# Side-chain replacements in a minibinder against a YbaK domain protein

The target was the YbaK/aminoacyl-tRNA synthetase-associated domain-containing protein from Thermoprotei.

Target sequence: MSTLACVDSPSDFIRRYGVDAKIVEFEESVETVEAAARAAGAPPSDIVKTLLLIVDGRPMAVLLPGDRKLDYRKLSELTKASKIRMASPDEIEELTGLMPGGLTPLSECIRGLKVIVDGSIASKERVWTGGGSMNALANVSVRDLLRALRPIVADVSQ

Starting binder sequence: MKKPYKIGEALFESLVKNFTDEETEKFLKDFFEEAKKSPELQRIYTYAHWKFNKYRGIPPLFDPPD

Predicted structure:
């Protein structure tokens, strides 16, 4: 029960924090960067990947553009961490109620973690994130996303 | 029911063992329509589809572990 206390929907999150965002449902799965970019009519750099990591035993979320990968060295330097790994599917669901392919930053559970947003995202006006299901995306004001998530903004991509 | 990830993994393994990539893709597309009807089926579909995309080298919306 306690691991589910924070579970919400992107719609609930958007309403609660006053985020300028629109959830769009599609006829097909949008669970890959390529499929999301095609569906949104946007470049991969405007697609946001949401990663859930275990950093020295503690959960952390990292938001990256679709055309980049996490730079573990930069993240290690930023966090002073000795061990960094991706959360397992079981850990993702236990912490967030979300599936690995359905991660979205529009989540009270994600907001409750330490959140790092890559600098390349922070400089944009709007981005596309996961929309909370296998066939949904959300177009989101970056300004509002940063205000709602209260992240560390840093260069952690490669 | 067993955890959705174990079921989704077993589905993925069965599909790639018994079908071509094209046939597996068609199965998952058809399953997607049924999966919309149930949260439990959605979890199974999403995991199997994620595993199939990873198997084919297609990047997901998140970076998987190395």
């Amino acid at each position: 029960m306690s691991t589910l206390a924070c579970v919400d929907s992107p719609s609930d999150f958007i309403r609660r924090y006053g985020v300028d965002a629109k959830i769009v449902e599609f006829e097909e799965s949008v669970e890959t960067v390529e499929a999301a970019a095609r569906a949104a009519g946007a470049p991969p750099s405007d697609i946001v990947k949401t990663l859930l990591l275990i950093v020295d035993g503690r959960p952390m979320a990292v938001l990256l553009p679709g055309d980049r990968k996490l730079d573990y060295r930069k993240l290690s330097e930023l966090t002073k961490a000795s061990k960094i790994r991706m959360a397992s599917p079981d850990e993702i669901e236990e912490l967030t109620g979300l599936m690995p392919g359905g991660l979205t930053p529009l989540s009270e559970c994600i907001r409750g973690l330490k959140v790092i947003v890559d600098g390349s995202i922070a400089s944009k006006e709007r981005v596309w994130t996961g929309g909370g299901s296998m066939n949904a995306l959300a177009n989101v004001s970056v300004r509002d996303l940063l205000r709602a998530l209260r992240p560390i903004v840093a260069d952690v991509s490669q | 029911m067993k955890k959705p990830y174990k079921i989704g993994e077993a589905l993925f393994e069965s599909l790639v063992k018994n079908f071509t990539d094209e046939e597996t893709e068609k199965f998952l597309k058809d399953f997607f329509e049924e999966a919309k009807k149930s949260p439990e089926l959605q979890r199974i579909y999403t995991y199997a589809h994620w595993k199939f995309n990873k198997y084919r080298g297609i990047p997901p919306l998140f970076d998987p572990p190395d």

All structures and binding effects described here were predicted by computation, and none was measured.

## 1. Tyrosine 5 to tryptophan, leucine 61 to aspartate

The starting binder served as the first template. Its Tyr5, in helix 1, lay against target Pro89, Glu93 and Pro100 and hydrogen-bonded to Glu93. Leu61, in its C-terminal loop, contacted target Glu31, Thr32 and Val33, with a main-chain hydrogen bond to Glu31.

The mutant ranked worse and could not be placed reliably on the target. An oversized ring or a charge beside nonpolar surface might have been responsible.

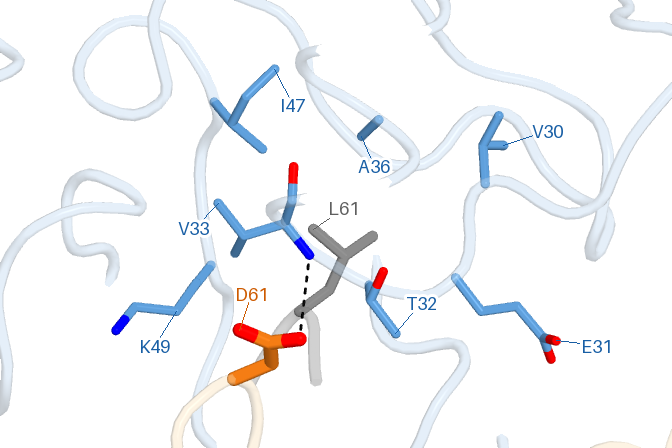
Binder leucine 61 (gray) to aspartate (orange), with target residues in blue, including Glu31, Thr32 and Val33. Dashes in these pictures mark polar contacts in a single prediction; a bond that most other predictions lack is treated as absent in the text.

## 2. Tyrosine 45 to glutamine, phenylalanine 62 to tryptophan

Binder Tyr45, in helix 3, rested on target Met134, while the loop residue Phe62 covered target Pro100 and Gly101.

The pair was predicted to be neutral, and the template was retained. Gln45 only grazed target Glu31 and Met134, and Trp62 met Ile92 and Pro100. Binder Lys2 gained contact with target Asp90, but His49 lost its hydrogen bond to target Glu31, so gains and losses may have cancelled.

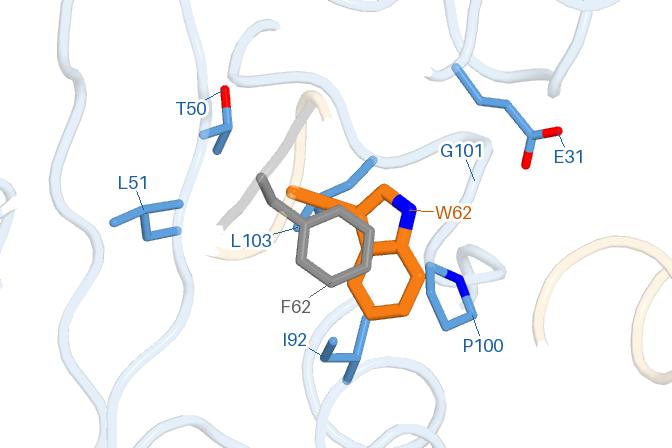
Phenylalanine 62 to tryptophan, with target Ile92, Pro100 and Gly101.

## 3. Tyrosine 47 to valine

This replacement removed a ring in binder helix 3 that leaned on target Pro89.

Predicted binding was essentially unchanged, and the template stood. Val47 touched target Met99 instead, suggesting that one nonpolar contact could substitute for another.

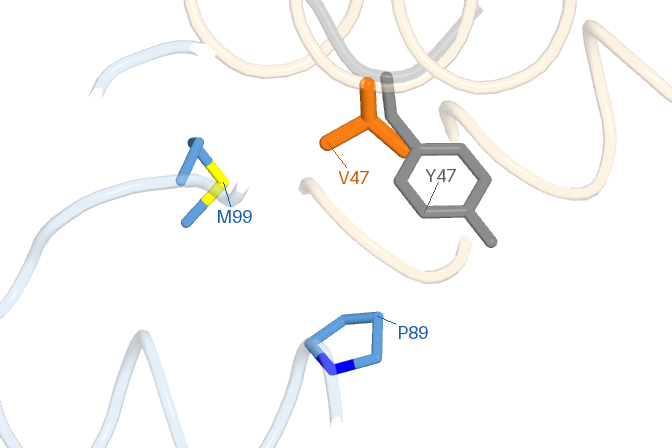
Tyrosine 47 to valine, with target Pro89 and Met99.

## 4. Tyrosine 45 to alanine

Binder Tyr45, which lay against target Met134, was cut back to a methyl group.

The calculation disfavored the mutant and found no dependable binding mode. Aromatic rings pack well against methionine, but glutamine had been tolerated alongside Trp62, so the position probably needed reach more than a ring as such.

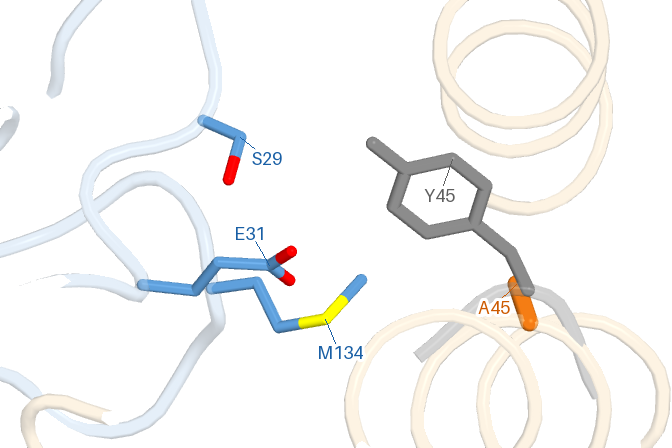
Tyrosine 45 to alanine, with target Ser29, Glu31 and Met134.

## 5. Threonine 46 to asparagine, phenylalanine 62 to histidine

Binder Thr46, in helix 3, hydrogen-bonded to target Glu31, and Phe62 lay over target Pro100 and Gly101.

Predicted binding was weaker, with no well-defined complex. Asparagine may have misplaced the hydrogen bond, or histidine may have been too polar for its surroundings.

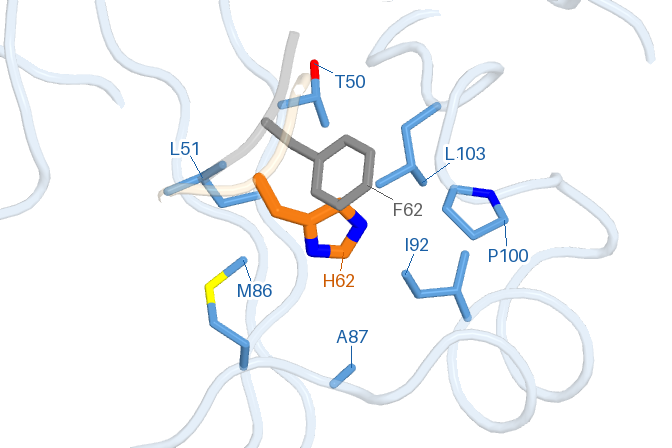
Phenylalanine 62 to histidine, with target Ile92, Pro100 and Leu103.

## 6. Alanine 35 to proline

Ala35, in binder helix 2, made only glancing contact with target Met134.

Proline was predicted to be deleterious, and the binder's position became uncertain. Lacking an amide hydrogen, it probably disturbed the helix.

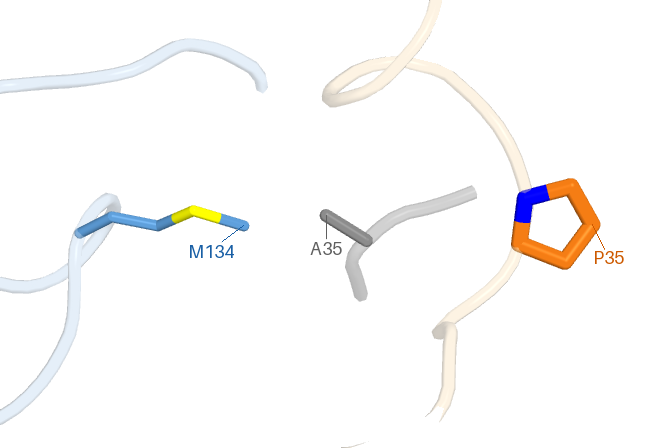
Alanine 35 to proline near target Met134, with the mutant superimposed on the template's pose.

## 7. Alanine 35 to leucine, isoleucine 58 to proline

Binder Ala35, at the edge of target Met134, was enlarged, while proline replaced the loop residue Ile58, which touched target Thr32.

This mutant was predicted to bind worse. No reliable complex was available to explain why, although crowding by leucine and a constrained loop were both plausible.

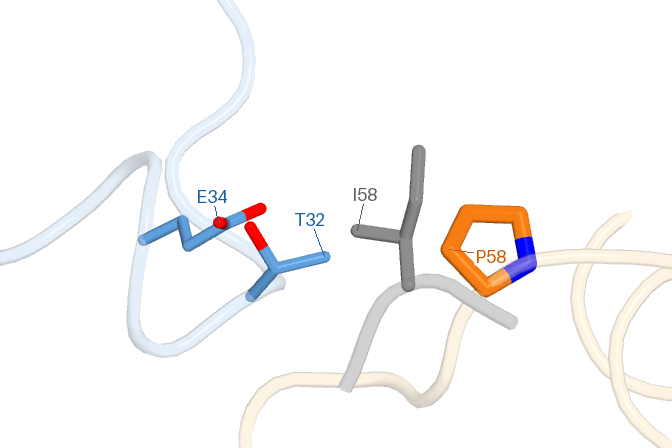
Isoleucine 58 to proline, with target Thr32 and Glu34.

## 8. Tyrosine 5 to phenylalanine

The replacement removed only the hydroxyl of binder Tyr5, a residue that hydrogen-bonded to target Glu93 and contacted Pro89 and Pro100.

The mutant ranked worse and lacked a settled orientation. The ring alone appeared insufficient, most likely because the hydroxyl supplied the bond to the carboxylate.

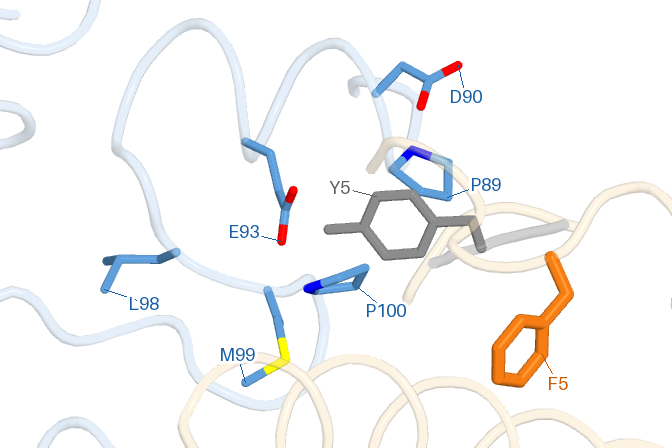
Tyrosine 5 to phenylalanine, superimposed on the template's pose, with target Pro89, Glu93 and Pro100.

## 9. Phenylalanine 32 to proline, glutamine 42 to glutamate

Phe32, in binder helix 2, spanned target Glu27, Glu28, Ser29, Met134 and Asn135. Gln42, in helix 3, also touched target Met134.

The pair was disfavored by the calculation, and no clear placement emerged. Proline removed a broad ring and may have distorted the helix, while glutamate may have been unwelcome near an acidic surface.

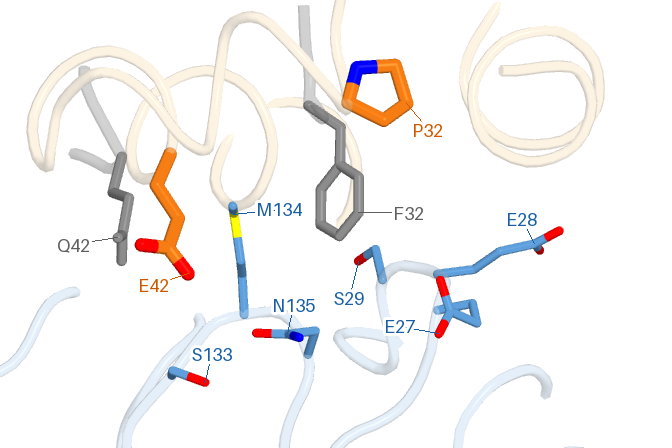
Phenylalanine 32 to proline and glutamine 42 to glutamate, superimposed on the template's pose, with target Glu28, Ser29 and Met134.

## 10. Tyrosine 45 to leucine, phenylalanine 62 to leucine

Leucine replaced both binder Tyr45, on target Met134, and binder Phe62, on target Pro100 and Gly101.

Predicted binding weakened, and the complex was poorly defined. Hydrophobicity alone seemed inadequate at one or both sites, perhaps because leucine reached less far.

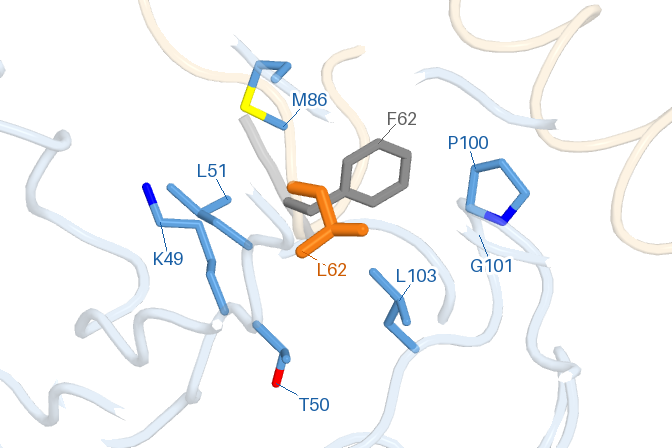
Phenylalanine 62 to leucine, with target Pro100, Gly101 and Leu103.

## 11. Glutamate 33 to aspartate, phenylalanine 62 to methionine

Binder Glu33, in helix 2, brushed target Glu27, and Phe62 contacted target Pro100 and Gly101.

The mutant ranked about level with the template and was not adopted. Asp33 made no lasting contact, whereas Met62 lay among target Met86, Ile92, Pro100 and Leu103. This nonpolar packing may have offset losses at binder Tyr5, which gave up its hydrogen bond to target Glu93 and its contact with Pro100.

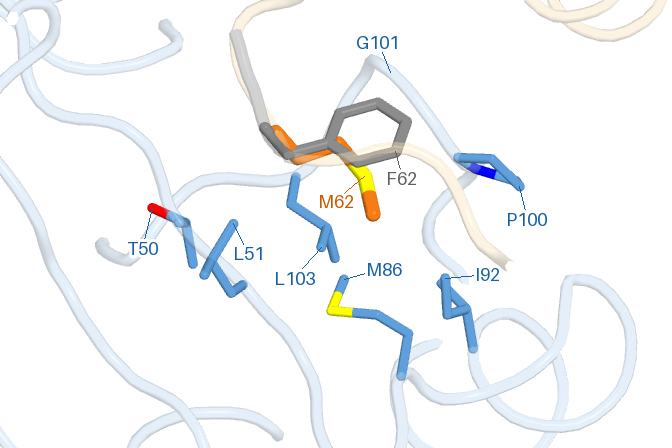
Phenylalanine 62 to methionine, with target Met86, Ile92, Pro100 and Leu103.

## 12. Proline 60 to serine

Binder Pro60 skimmed target Glu31, Thr32, Val33 and Lys49. Its loop neighbors, Pro59 and Leu61, both hydrogen-bonded to the target's main chain.

Predicted binding was far stronger, and the mutant became the template. Ser60 made the same faint contacts, so these did not explain the gain. Elsewhere, binder Met1 and Lys2 formed backbone hydrogen bonds to target Asp90, and binder Asp63 left target Leu51. Releasing proline's constraint may have let the loop, and with it the whole binder, settle better.

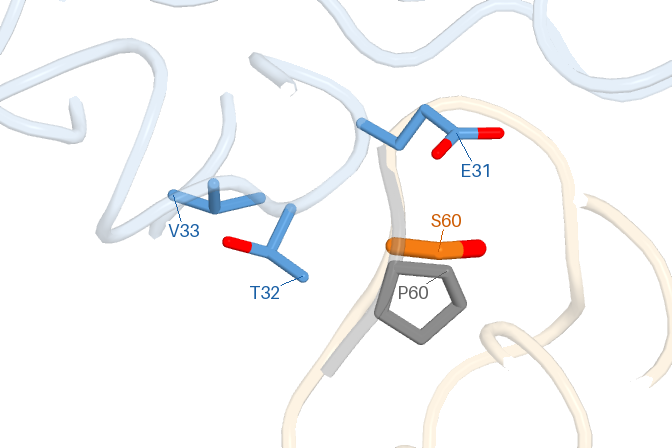
Proline 60 to serine, with target Glu31, Thr32 and Val33.

## 13. Tyrosine 5 to phenylalanine, phenylalanine 32 to tryptophan

In the Ser60 template, Tyr5 still hydrogen-bonded to target Glu93, and Phe32 lay against target Glu28, Ser29, Met134 and Asn135.

The mutant ranked far worse and had no trustworthy binding mode. Phe5 had already been disfavored alone and probably contributed, leaving the effect of Trp32 unknown.

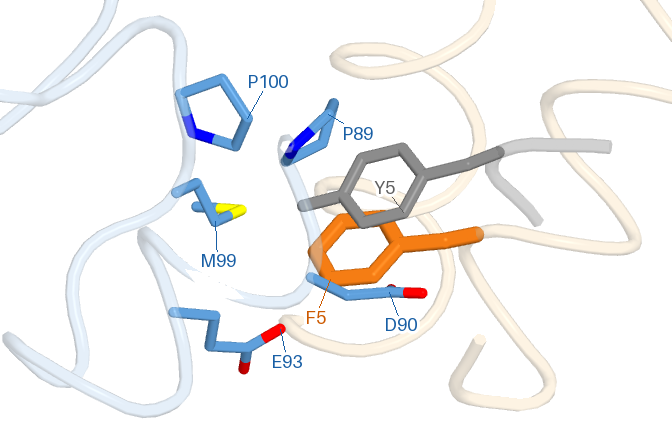
Tyrosine 5 to phenylalanine, with target Pro89, Glu93 and Pro100.

## 14. Threonine 46 to histidine, leucine 61 to isoleucine

Binder Thr46 hydrogen-bonded to target Glu31. Binder Leu61 contacted target Thr32, Val33 and Ala36 and shared main-chain hydrogen bonds with Glu31 and Thr50.

The calculation strongly disfavored the pair. Yet those hydrogen bonds survived, His46 added one to the backbone of target Gly101, and Ile61 reached target Ile47. Packing was lost between binder Lys2 and target Asp90, and between binder Tyr5 and target Pro100. The contacts did not readily explain so large a penalty; histidine's bulk or isoleucine's branching may have introduced strain.

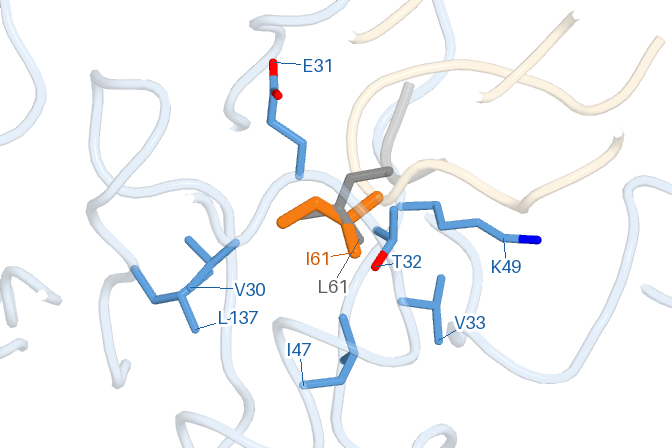
Leucine 61 to isoleucine, with target Glu31, Val33 and Ile47.

## 15. Phenylalanine 31 to leucine, proline 65 to alanine

Binder Phe31, in helix 2, had no persistent contact with the target, and Pro65, near the C-terminus, only grazed target Leu70.

The mutant was predicted to bind better, and both replacements were carried forward. Neither new residue held a contact, but binder Asp63 now met target Met86, and Pro64 met target Leu51 and Leu70. A more pliable tail was a possible cause, although Leu31 could have altered packing within the binder.

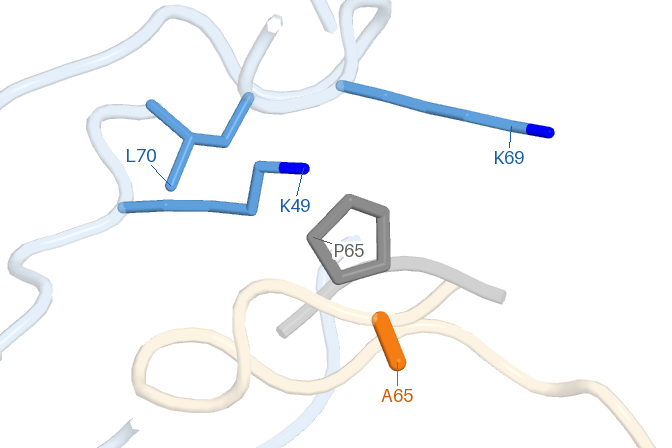
Proline 65 to alanine, with target Lys49, Lys69 and Leu70.

## 16. Phenylalanine 32 to histidine, leucine 61 to tyrosine

Binder Phe32 bridged the target loops bearing Ser29 and Met134, while Leu61 sat against target Thr32, Val33 and Ala36.

Predicted binding was far weaker. The binder shifted, with His32 hydrogen-bonding to target Glu31 and Tyr61 making no stable contact. The main-chain bonds from position 61 were lost, as was the contact of binder Tyr45 with target Met134. Tyrosine may have been too large for the leucine site, though histidine could also have driven the shift.

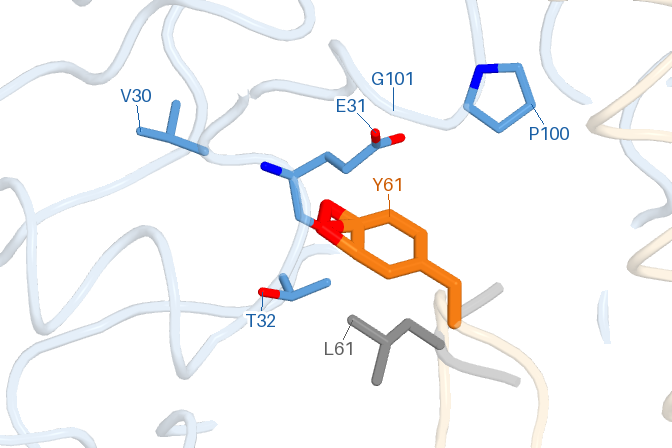
Leucine 61 to tyrosine, with the template superimposed on the new pose, near target Val30, Glu31 and Thr32.

## 17. Glutamate 33 to lysine, proline 64 to methionine

Binder Glu33 lightly touched target Glu27, and Pro64, in the tail, rested on target Leu51, Leu70 and Met86.

The pair was predicted to be beneficial and entered the template. Met64 reached a different nonpolar patch, formed by target Pro89, Ile92 and Pro100. Binder Met1, Lys36 and Leu61 gained contacts with target Pro89, Met134 and Ile47, respectively. Lys33 had no steady partner, but the charge reversal may have eased repulsion from the target's glutamates, so either replacement could have contributed.

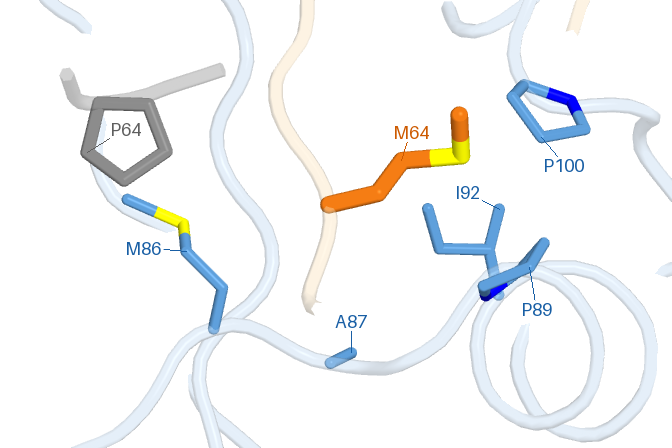
Proline 64 to methionine, with the earlier binder superimposed on the new pose, near target Pro89, Ile92 and Pro100.

## 18. Lysine 29 to glutamate, alanine 65 to methionine

Binder Lys29, in helix 2, had no regular target contact. Ala65 by now touched target Met86 and shared a main-chain hydrogen bond with Ala87.

The predicted effect was neutral, and the template was kept. Glu29 also lacked a partner, while Met65 preserved alanine's interactions and added target Arg85 and Ser88. These contacts were perhaps too peripheral to matter, or were offset by the added negative charge.

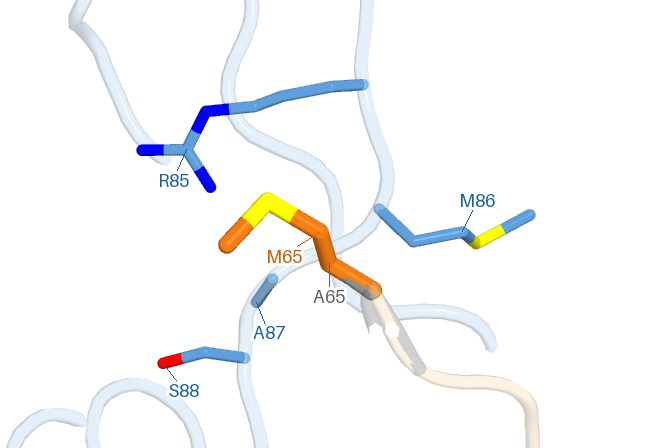
Alanine 65 to methionine, with target Arg85, Met86, Ala87 and Ser88.

## The resulting design and the target's preferences

Mutant 17 was the best design and ranked far better than the starting binder. It carried Leu31, Lys33, Ser60, Met64 and Ala65.

Final binder sequence: MKKPYKIGEALFESLVKNFTDEETEKFLKDLFKEAKKSPELQRIYTYAHWKFNKYRGIPSLFDMAD

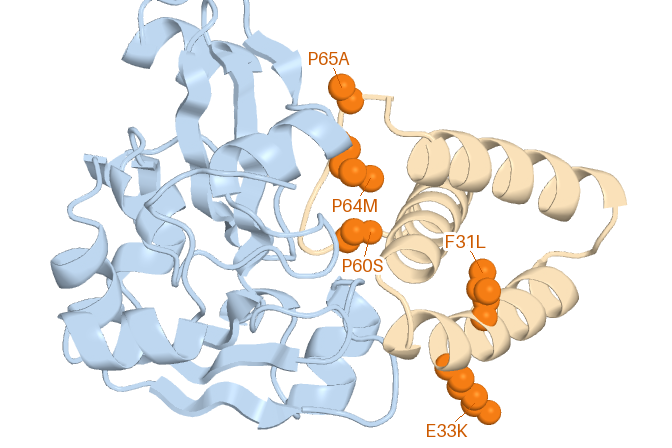
The final complex, with the target pale blue, the binder pale orange and side chains that differ from the start as orange spheres.

On the binder's helices, the predictions favored tyrosine at position 5, offering a ring to target Pro89 and Pro100 and a hydroxyl to Glu93. Binder Lys2 and Arg43 formed salt bridges with that same glutamate, while Thr46 and His49 hydrogen-bonded to target Glu31. Around target Met134, the favored design kept an aromatic ring at binder position 32 and a long side chain at 45. Position 47 accepted a smaller nonpolar residue.

In the binder's tail, the predictions favored main-chain pairing of positions 59, 61 and 65 with the target, together with leucine at 61, a large nonpolar residue at 62 and methionine at 64. Every improvement included the removal of a tail proline, although only serine at 60 was tested alone.

The calculations argued against removing the hydroxyl at binder position 5, truncating 45 or placing proline in helix 2. Every mutant altered at 32, 46 or 61 was also disfavored, though always with a second replacement present.